# Mutating a minibinder against 7,8-dihydroneopterin aldolase

The target is 7,8-dihydroneopterin aldolase from Azospirillum sp.: MHHRPLRALTSDNGHCASLFIRGLVIEAEIGAWPQERGRRQPIRLDLDLTVADRGDASDDLAQVVCYAAVADRVRTVVARGHINLVERLAHEIAGDLLLDTRILAVRIRIEKPQAIANADAAGIVVRRSRSRAPAAASRRTGFPIDAQP

The starting binder is a helical protein of 64 residues: SRRERLRRSLEAARKGLGRVKRRHDEARRRHGEEYEESAESAIAAFRIRSFDEMIRTYKERLAQ

A model of the two together, with the target as the first chain:
């Protein structure tokens, strides 16, 4: 089937897991052309996430719950209303996913299957990752931080 | 604007939360302990927690 030496190295990299969703189809209000306004069209998303690995991978429930929650976040972002550029939607999805501190990096491919006649799809791939210094908001351990909820 | 996008996100997340909670509560009523020990219940509970976290985050950002 597949040789995956780089993915295997990534999977074993310091207690991280790679999660993915393939072919997530959502009806979206998207596109800059006038005929795209006021209607929805399908977009297809592939997601690859690097997440903190907290437990035994034999508990498949933890993986399934992560996939479902990720899909919920994506649908929430897409439901915001019309967006002109698929690139902007990809960046907004990535930014929203990274609000969850358990997600360390995201790669998002968004396709518009109806964008170009005689093509299967056109689209974009966006990659984002969390900064390497995750405690930038607070530099002290064991002390109360700001009263931020 | 950023504030308007946050408000739309909050609204969408609340709708998603409501749908998951209704389905979860219905299944709990119909099946009781069998459902509560199931994978489906665990998934629903995690989705609910995730929506709660999203909503809290959006509210915090809107308060700033």
């Amino acid at each position: 089937m597949h040789h995956r030496p780089l993915r295997a190295l990534t999977s074993d990299n310091g207690h991280c897991a790679s999660l993915f969703i393939r072919g997530l189809v959502i009806e979206a209000e998207i596109g800059a052309w006038p005929q795209e306004r006021g209607r929805r069209q399908p977009i297809r998303l592939d997601l690859d996430l690097t997440v903190a690995d907290r437990g035994d991978a034999s508990d498949d429930l933890a993986q399934v719950v992560c996939y479902a929650a990720v899909a919920d976040r994506v649908r929430t972002v897409v439901a915001r209303g019309h967006i002109n550029l698929v690139e902007r939607l990809a960046h907004e999805i990535a930014g929203d996913l990274l609000l969850d501190t358990r997600i360390l990096a995201v790669r998002i491919r968004i396709e518009k299957p109806q964008a170009i006649a005689n093509a299967d799809a056109a689209g974009i791939v966006v990659r984002r990752s969390r900064s390497r210094a995750p405690a930038a908001a607070s530099r002290r351990t064991g002390f109360p931080i700001d009263a931020q909820p | 604007s950023r504030r308007e996008r946050l408000r739309r996100s909050l609204e969408a997340a609340r709708k998603g939360l409501g749908r998951v909670k209704r389905r979860h509560d219905e299944a709990r009523r119909r099946h009781g302990e069998e459902y509560e020990e199931s994978a489906e219940s665990a998934i629903a509970a995690f989705r609910i927690r995730s929506f709660d976290e999203m909503i809290r985050t959006y509210k915090e950002r809107l308060a700033q």

The site is largely helical. The binder's first helix meets target T76, R80 and E92, while its third helix runs across target V65, A68, A69, D72, R73 and D96.

All structures and binding outcomes here come from computation, not from experiment. Each step mutates the current lead, initially the starting binder, and is compared with it.

## Step 1: R47F

Binder R47 rests against target A68 and forms a salt bridge with target D72. With phenylalanine here, the design is predicted to bind far more weakly and is dropped. The model cannot place the variant reliably, probably because an uncharged ring cannot replace the ion pair.

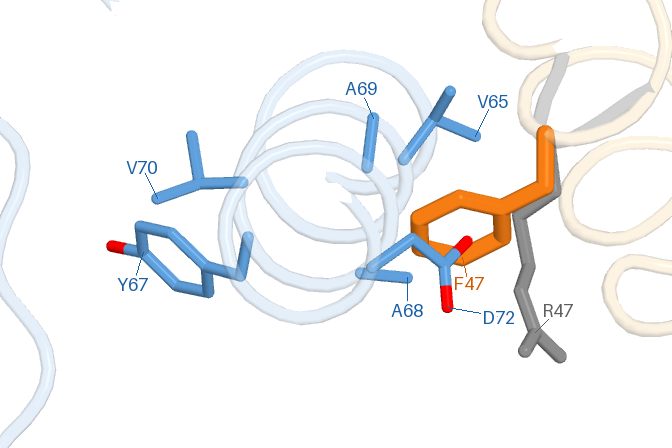
R47F on the earlier design's pose near target A68 and D72, with the old side chain gray, the new one orange and target residues blue. Dashes in these pictures mark polar contacts in a single prediction; some don't hold up in repeat predictions, and the text doesn't count them.

## Step 2: R5K/M54D

Binder R5 pairs with target E92, close to the target's positive R80 and R88, and binder M54 lies against target R73. The modelled interaction gets much weaker, and the lead stays. No dependable complex emerges. Lysine keeps the charge with less reach, while aspartate removes a nonpolar chain, and either could be responsible.

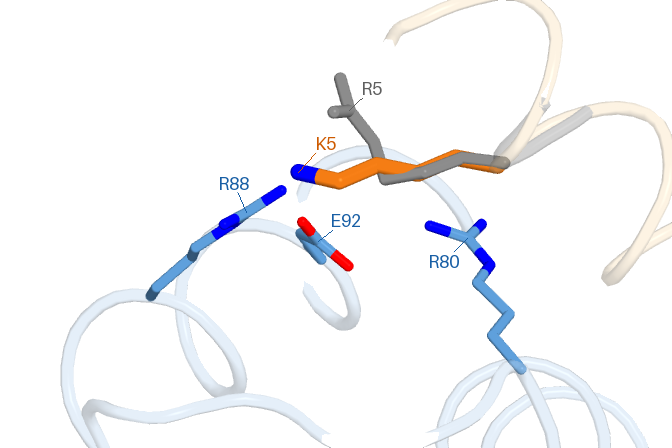
R5K, laid onto the earlier pose, with target R80, R88 and E92.

## Step 3: F51V

The ring of binder F51 sits against target D72. The valine variant is far less likely to bind, by the model, and is set aside. Its position on the target is uncertain, but valine probably covers too little surface, and it also suits helices poorly.

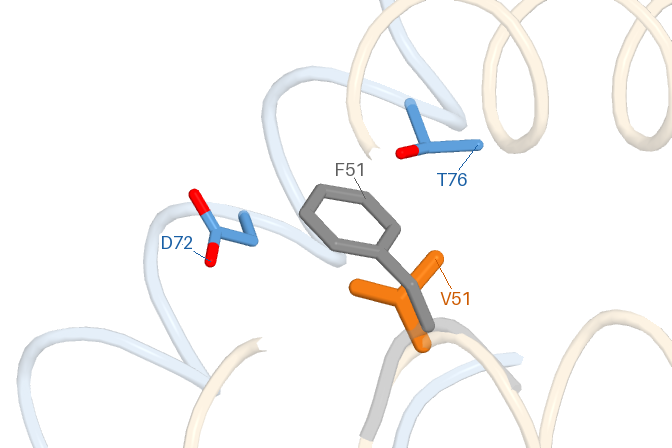
F51V, laid onto the earlier pose, with target D72 and T76.

## Step 4: E53Y/E60R

Binder E53 forms a salt bridge with target R102 near target D100, while binder E60 has no consistent partner. The pair is predicted to be very harmful and is discarded. The model finds no convincing arrangement. Two negative charges vanish and a positive one appears, so neither mutation can be singled out.

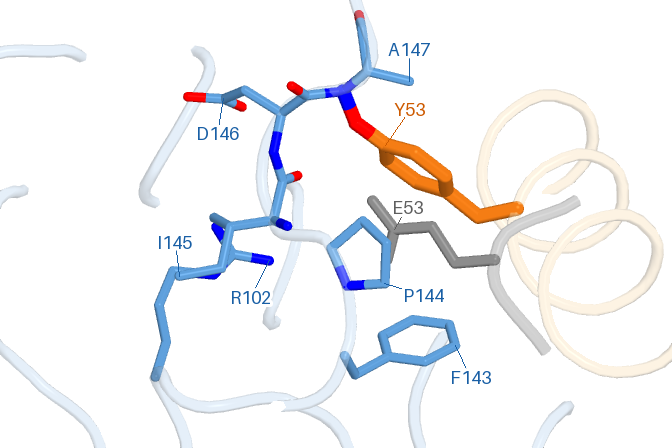
E53Y with target R102 and the stretch from F143 to A147.

## Step 5: I43Q

Binder I43 only grazes target A68. Glutamine is predicted to boost binding, and this design becomes the current lead. Q43 settles against target A68, perhaps because its longer, unbranched chain reaches the surface more easily while its amide tolerates water.

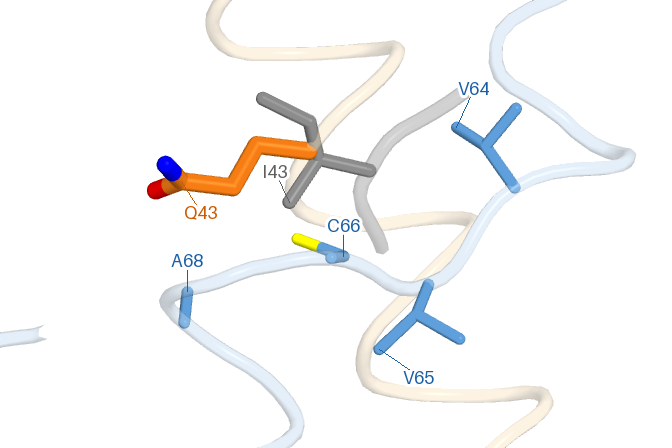
I43Q with target V64, V65, C66 and A68.

## Step 6: S9D

Binder S9 hydrogen-bonds to target R80 and to the backbone of target T76. Aspartate is predicted to diminish binding sharply, so serine stays. The variant has no well-defined placement. Although an acid might seem to suit arginine, it is larger than serine and normally cannot donate a hydrogen bond to a backbone carbonyl.

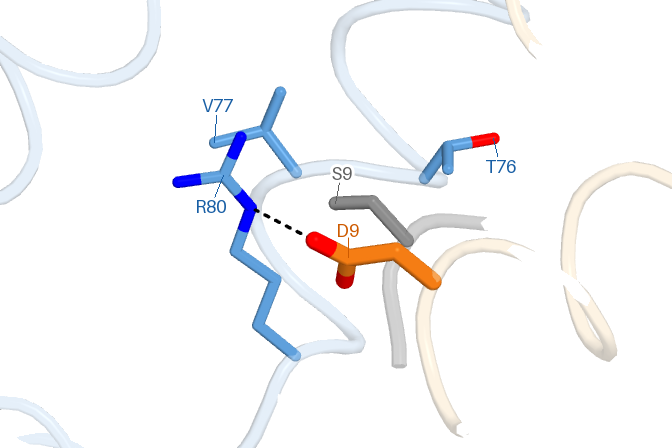
S9D with target T76, V77 and R80.

## Step 7: F46A

In the current lead, binder F46 contacts target L61, A62, V64 and C66. The alanine variant is predicted to bind far more tightly and takes over as lead. A46 touches only target C66, and the salt bridge from binder E53 to target R102 disappears. The lost contacts do not explain the gain, but removing a bulky ring may let the helix seat better.

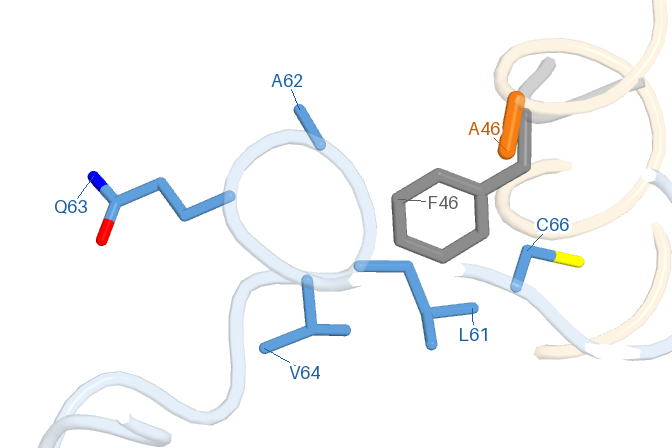
F46A with target L61, A62, V64 and C66.

## Step 8: R8I

Binder R8 lies against target R80. With isoleucine the modelled interaction gets weaker, and the mutation is not kept. I8 still touches target R80, so the contacts say little about why. Arginine's length and polar tip may suit this spot better.

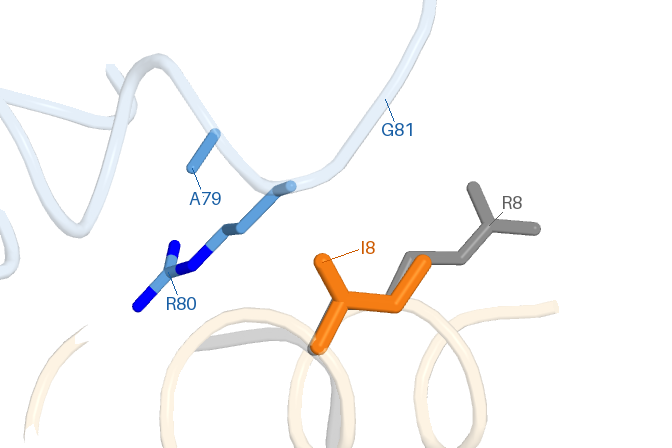
R8I with target A79, R80 and G81.

## Step 9: R8Q/F51K

Binder R8 leans on target R80, and binder F51 on target D72. This design is predicted to bind much more weakly, leaving the lead unchanged. The model gives it no trustworthy position, even though lysine could in principle pair with target D72. Each position has already fared worse with a single substitution, so both may contribute.

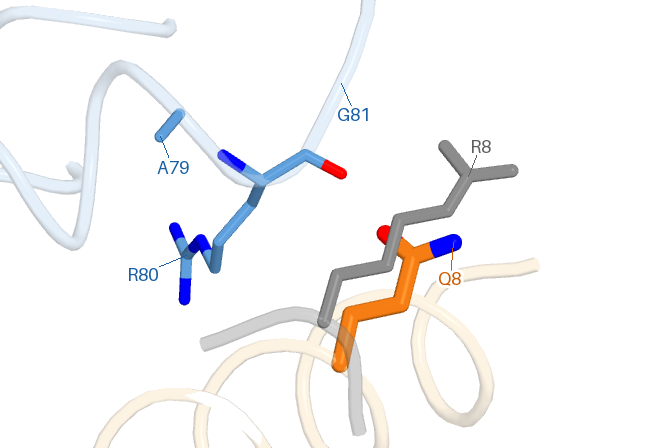
R8Q with target A79, R80 and G81.

## Step 10: S50D

Binder S50 makes only glancing contact with target A69 and R73. Aspartate is predicted to be very harmful and is rejected. D50 presses on target A69 and gains a salt bridge with target R73, but also lies near the negative target D100. Repulsion and the cost of stripping water from the acid may outweigh the new ion pair.

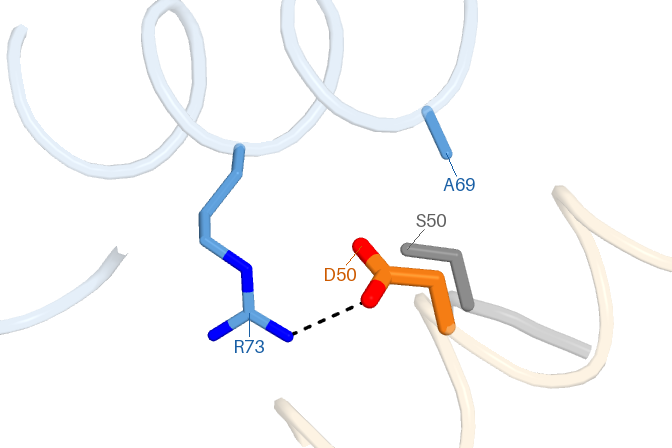
S50D with target A69 and R73.

## Step 11: R5N/T57D

Binder R5 contacts target R80 and I83, lies near target R88 and pairs with target E92. Binder T57 brushes target L99. The variant is much less likely to bind, by the model, and is dropped.

N5 retains only the contact with target R80, against which binder S9 no longer packs, and D57 still just brushes target L99. The lost salt bridge is a plausible cause, though an acid beside leucine may also cost something.

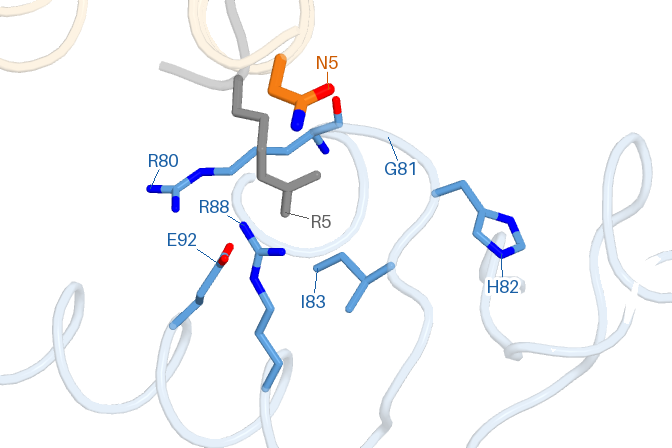
R5N with target R80, I83, R88 and E92.

## Step 12: M54F

Binder M54 nestles against target R73 and T76. Phenylalanine is predicted to diminish binding greatly, so methionine remains. F54 touches the same residues, but binder Y58 loses its packing on target T76 and gains a hydrogen bond to target R80. The rigid ring may displace its neighbour where flexible methionine makes room.

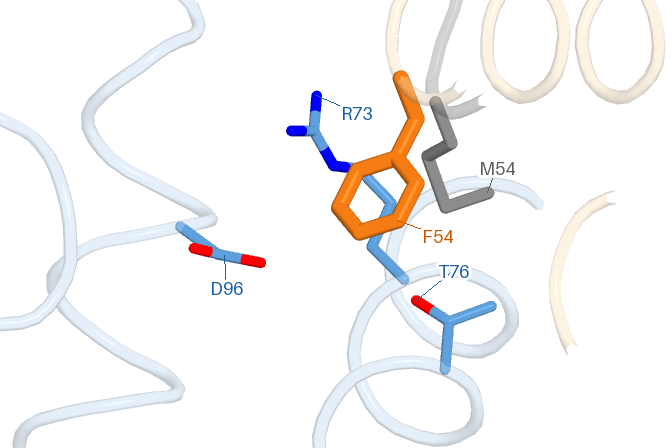
M54F with target R73, T76 and D96.

## Step 13: E53D/R61W

Binder E53 now has no lasting target contact, and binder R61 only skims target L99. The pair is predicted to be helpful, giving a new lead. D53 lightly touches target R73, and W61 packs against target L99. A broad aromatic ring on leucine is an appealing explanation, but neither mutation is tested alone.

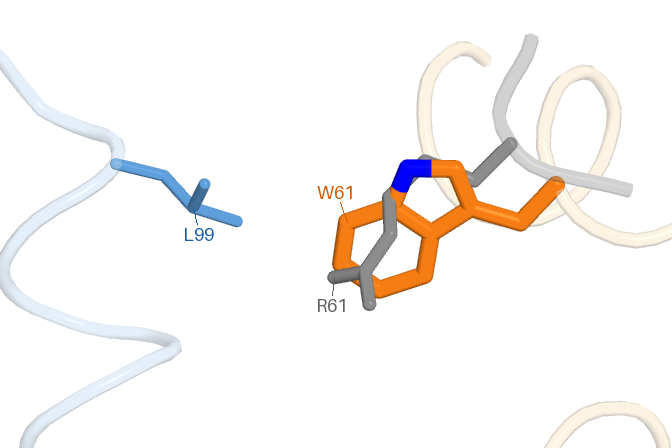
R61W with target L99.

## Step 14: S9A

Binder S9 hydrogen-bonds to the backbone of target T76 and to target R80, against which it also packs. With alanine, the design is predicted to bind more weakly and is not adopted. A9 makes only faint contact with target R80 and L99, suggesting that the hydroxyl helps position the first helix.

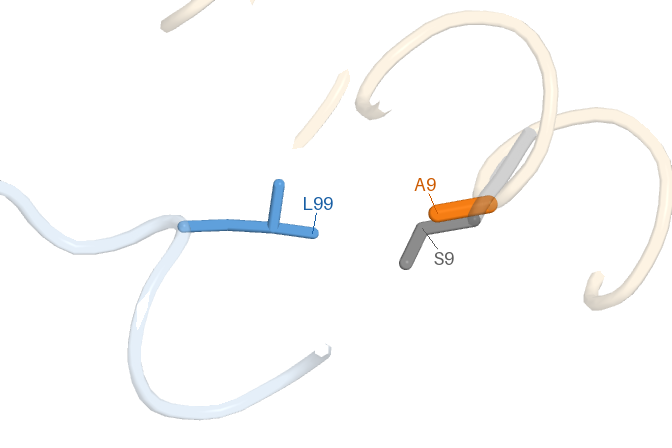
S9A, with the old binder laid onto the new pose, near target L99.

## Step 15: A45L

Binder A45 has no regular contact with the target. Leucine is predicted to be harmless but brings no clear gain, so the lead stands. L45 finds no partner either, which probably explains why the extra bulk matters little.

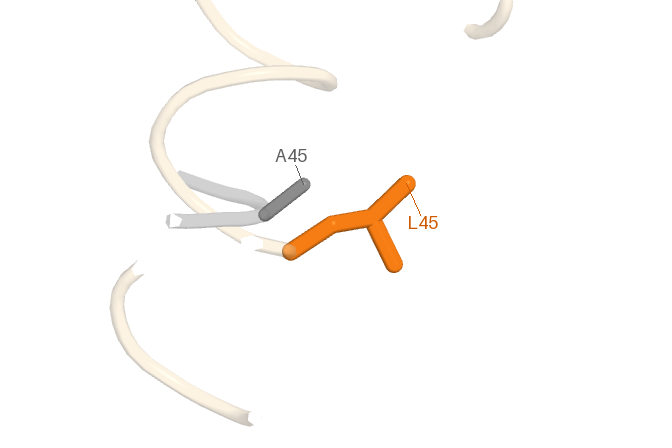
A45L, with no target residue close enough to be drawn.

## Step 16: S9A/A44S

Binder S9 holds its hydrogen bonds to target T76 and R80, while binder A44 has no steady partner. The modelled interaction stays about the same, and the lead is retained.

A9 grazes target T76, A79 and R80, and S44 gains no lasting contact. Binder Y58 switches its hydrogen bond from target D96 to target R80, which may compensate. The contacts do not show why adding A44S would soften the effect of S9A.

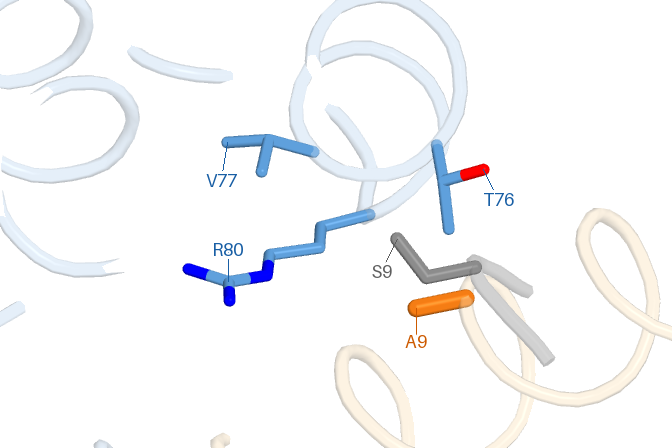
S9A with target T76, V77 and R80.

## The resulting design

The best design is the lead from step 13, carrying I43Q/F46A/E53D/R61W: SRRERLRRSLEAARKGLGRVKRRHDEARRRHGEEYEESAESAQAAARIRSFDDMIRTYKEWLAQ

It is predicted to bind far more tightly than the starting binder, and the model is confident about its interface.

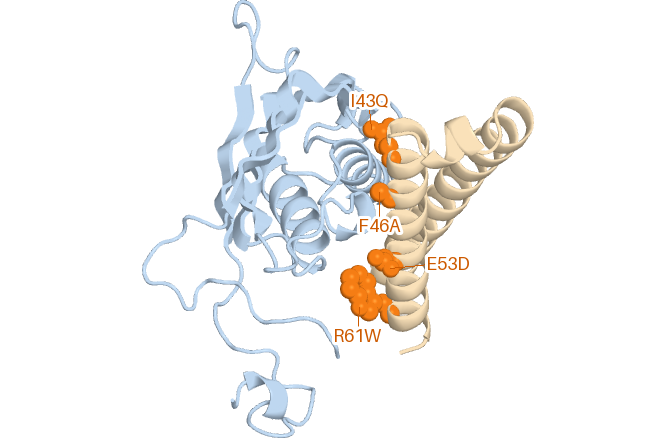
The whole final complex, with the target pale blue, the binder pale orange and the side chains that differ from the start as orange spheres.

## What this target wants from a binder

On the binder's third helix, the predictions favor a core of R47 paired with target D72, aromatic F51 against that same residue, and flexible M54 on target R73 and T76. Binder Y58, never mutated, packs on target T76 and hydrogen-bonds to target D96. Near target C66 and A68, they favor a small side chain at binder position 46 and glutamine at 43. Tryptophan at binder position 61 covers target L99, though its support comes only in combination with E53D.

On the first helix, they favor keeping long, positive side chains: binder R8 reaches target E29 and R80 in the final complex, and binder R5 pairs with target E92, although R5 is only ever changed alongside another residue. A small hydrogen-bonding serine suits binder position 9, with mixed evidence on whether alanine can stand in.

The predictions argue against acids at binder positions 9 and 50, phenylalanine at 46, 47 or 54, valine at 51 and isoleucine at 8. Here a new salt bridge or a larger contact patch does not by itself mean tighter predicted binding, and the side chain's fit appears to matter more.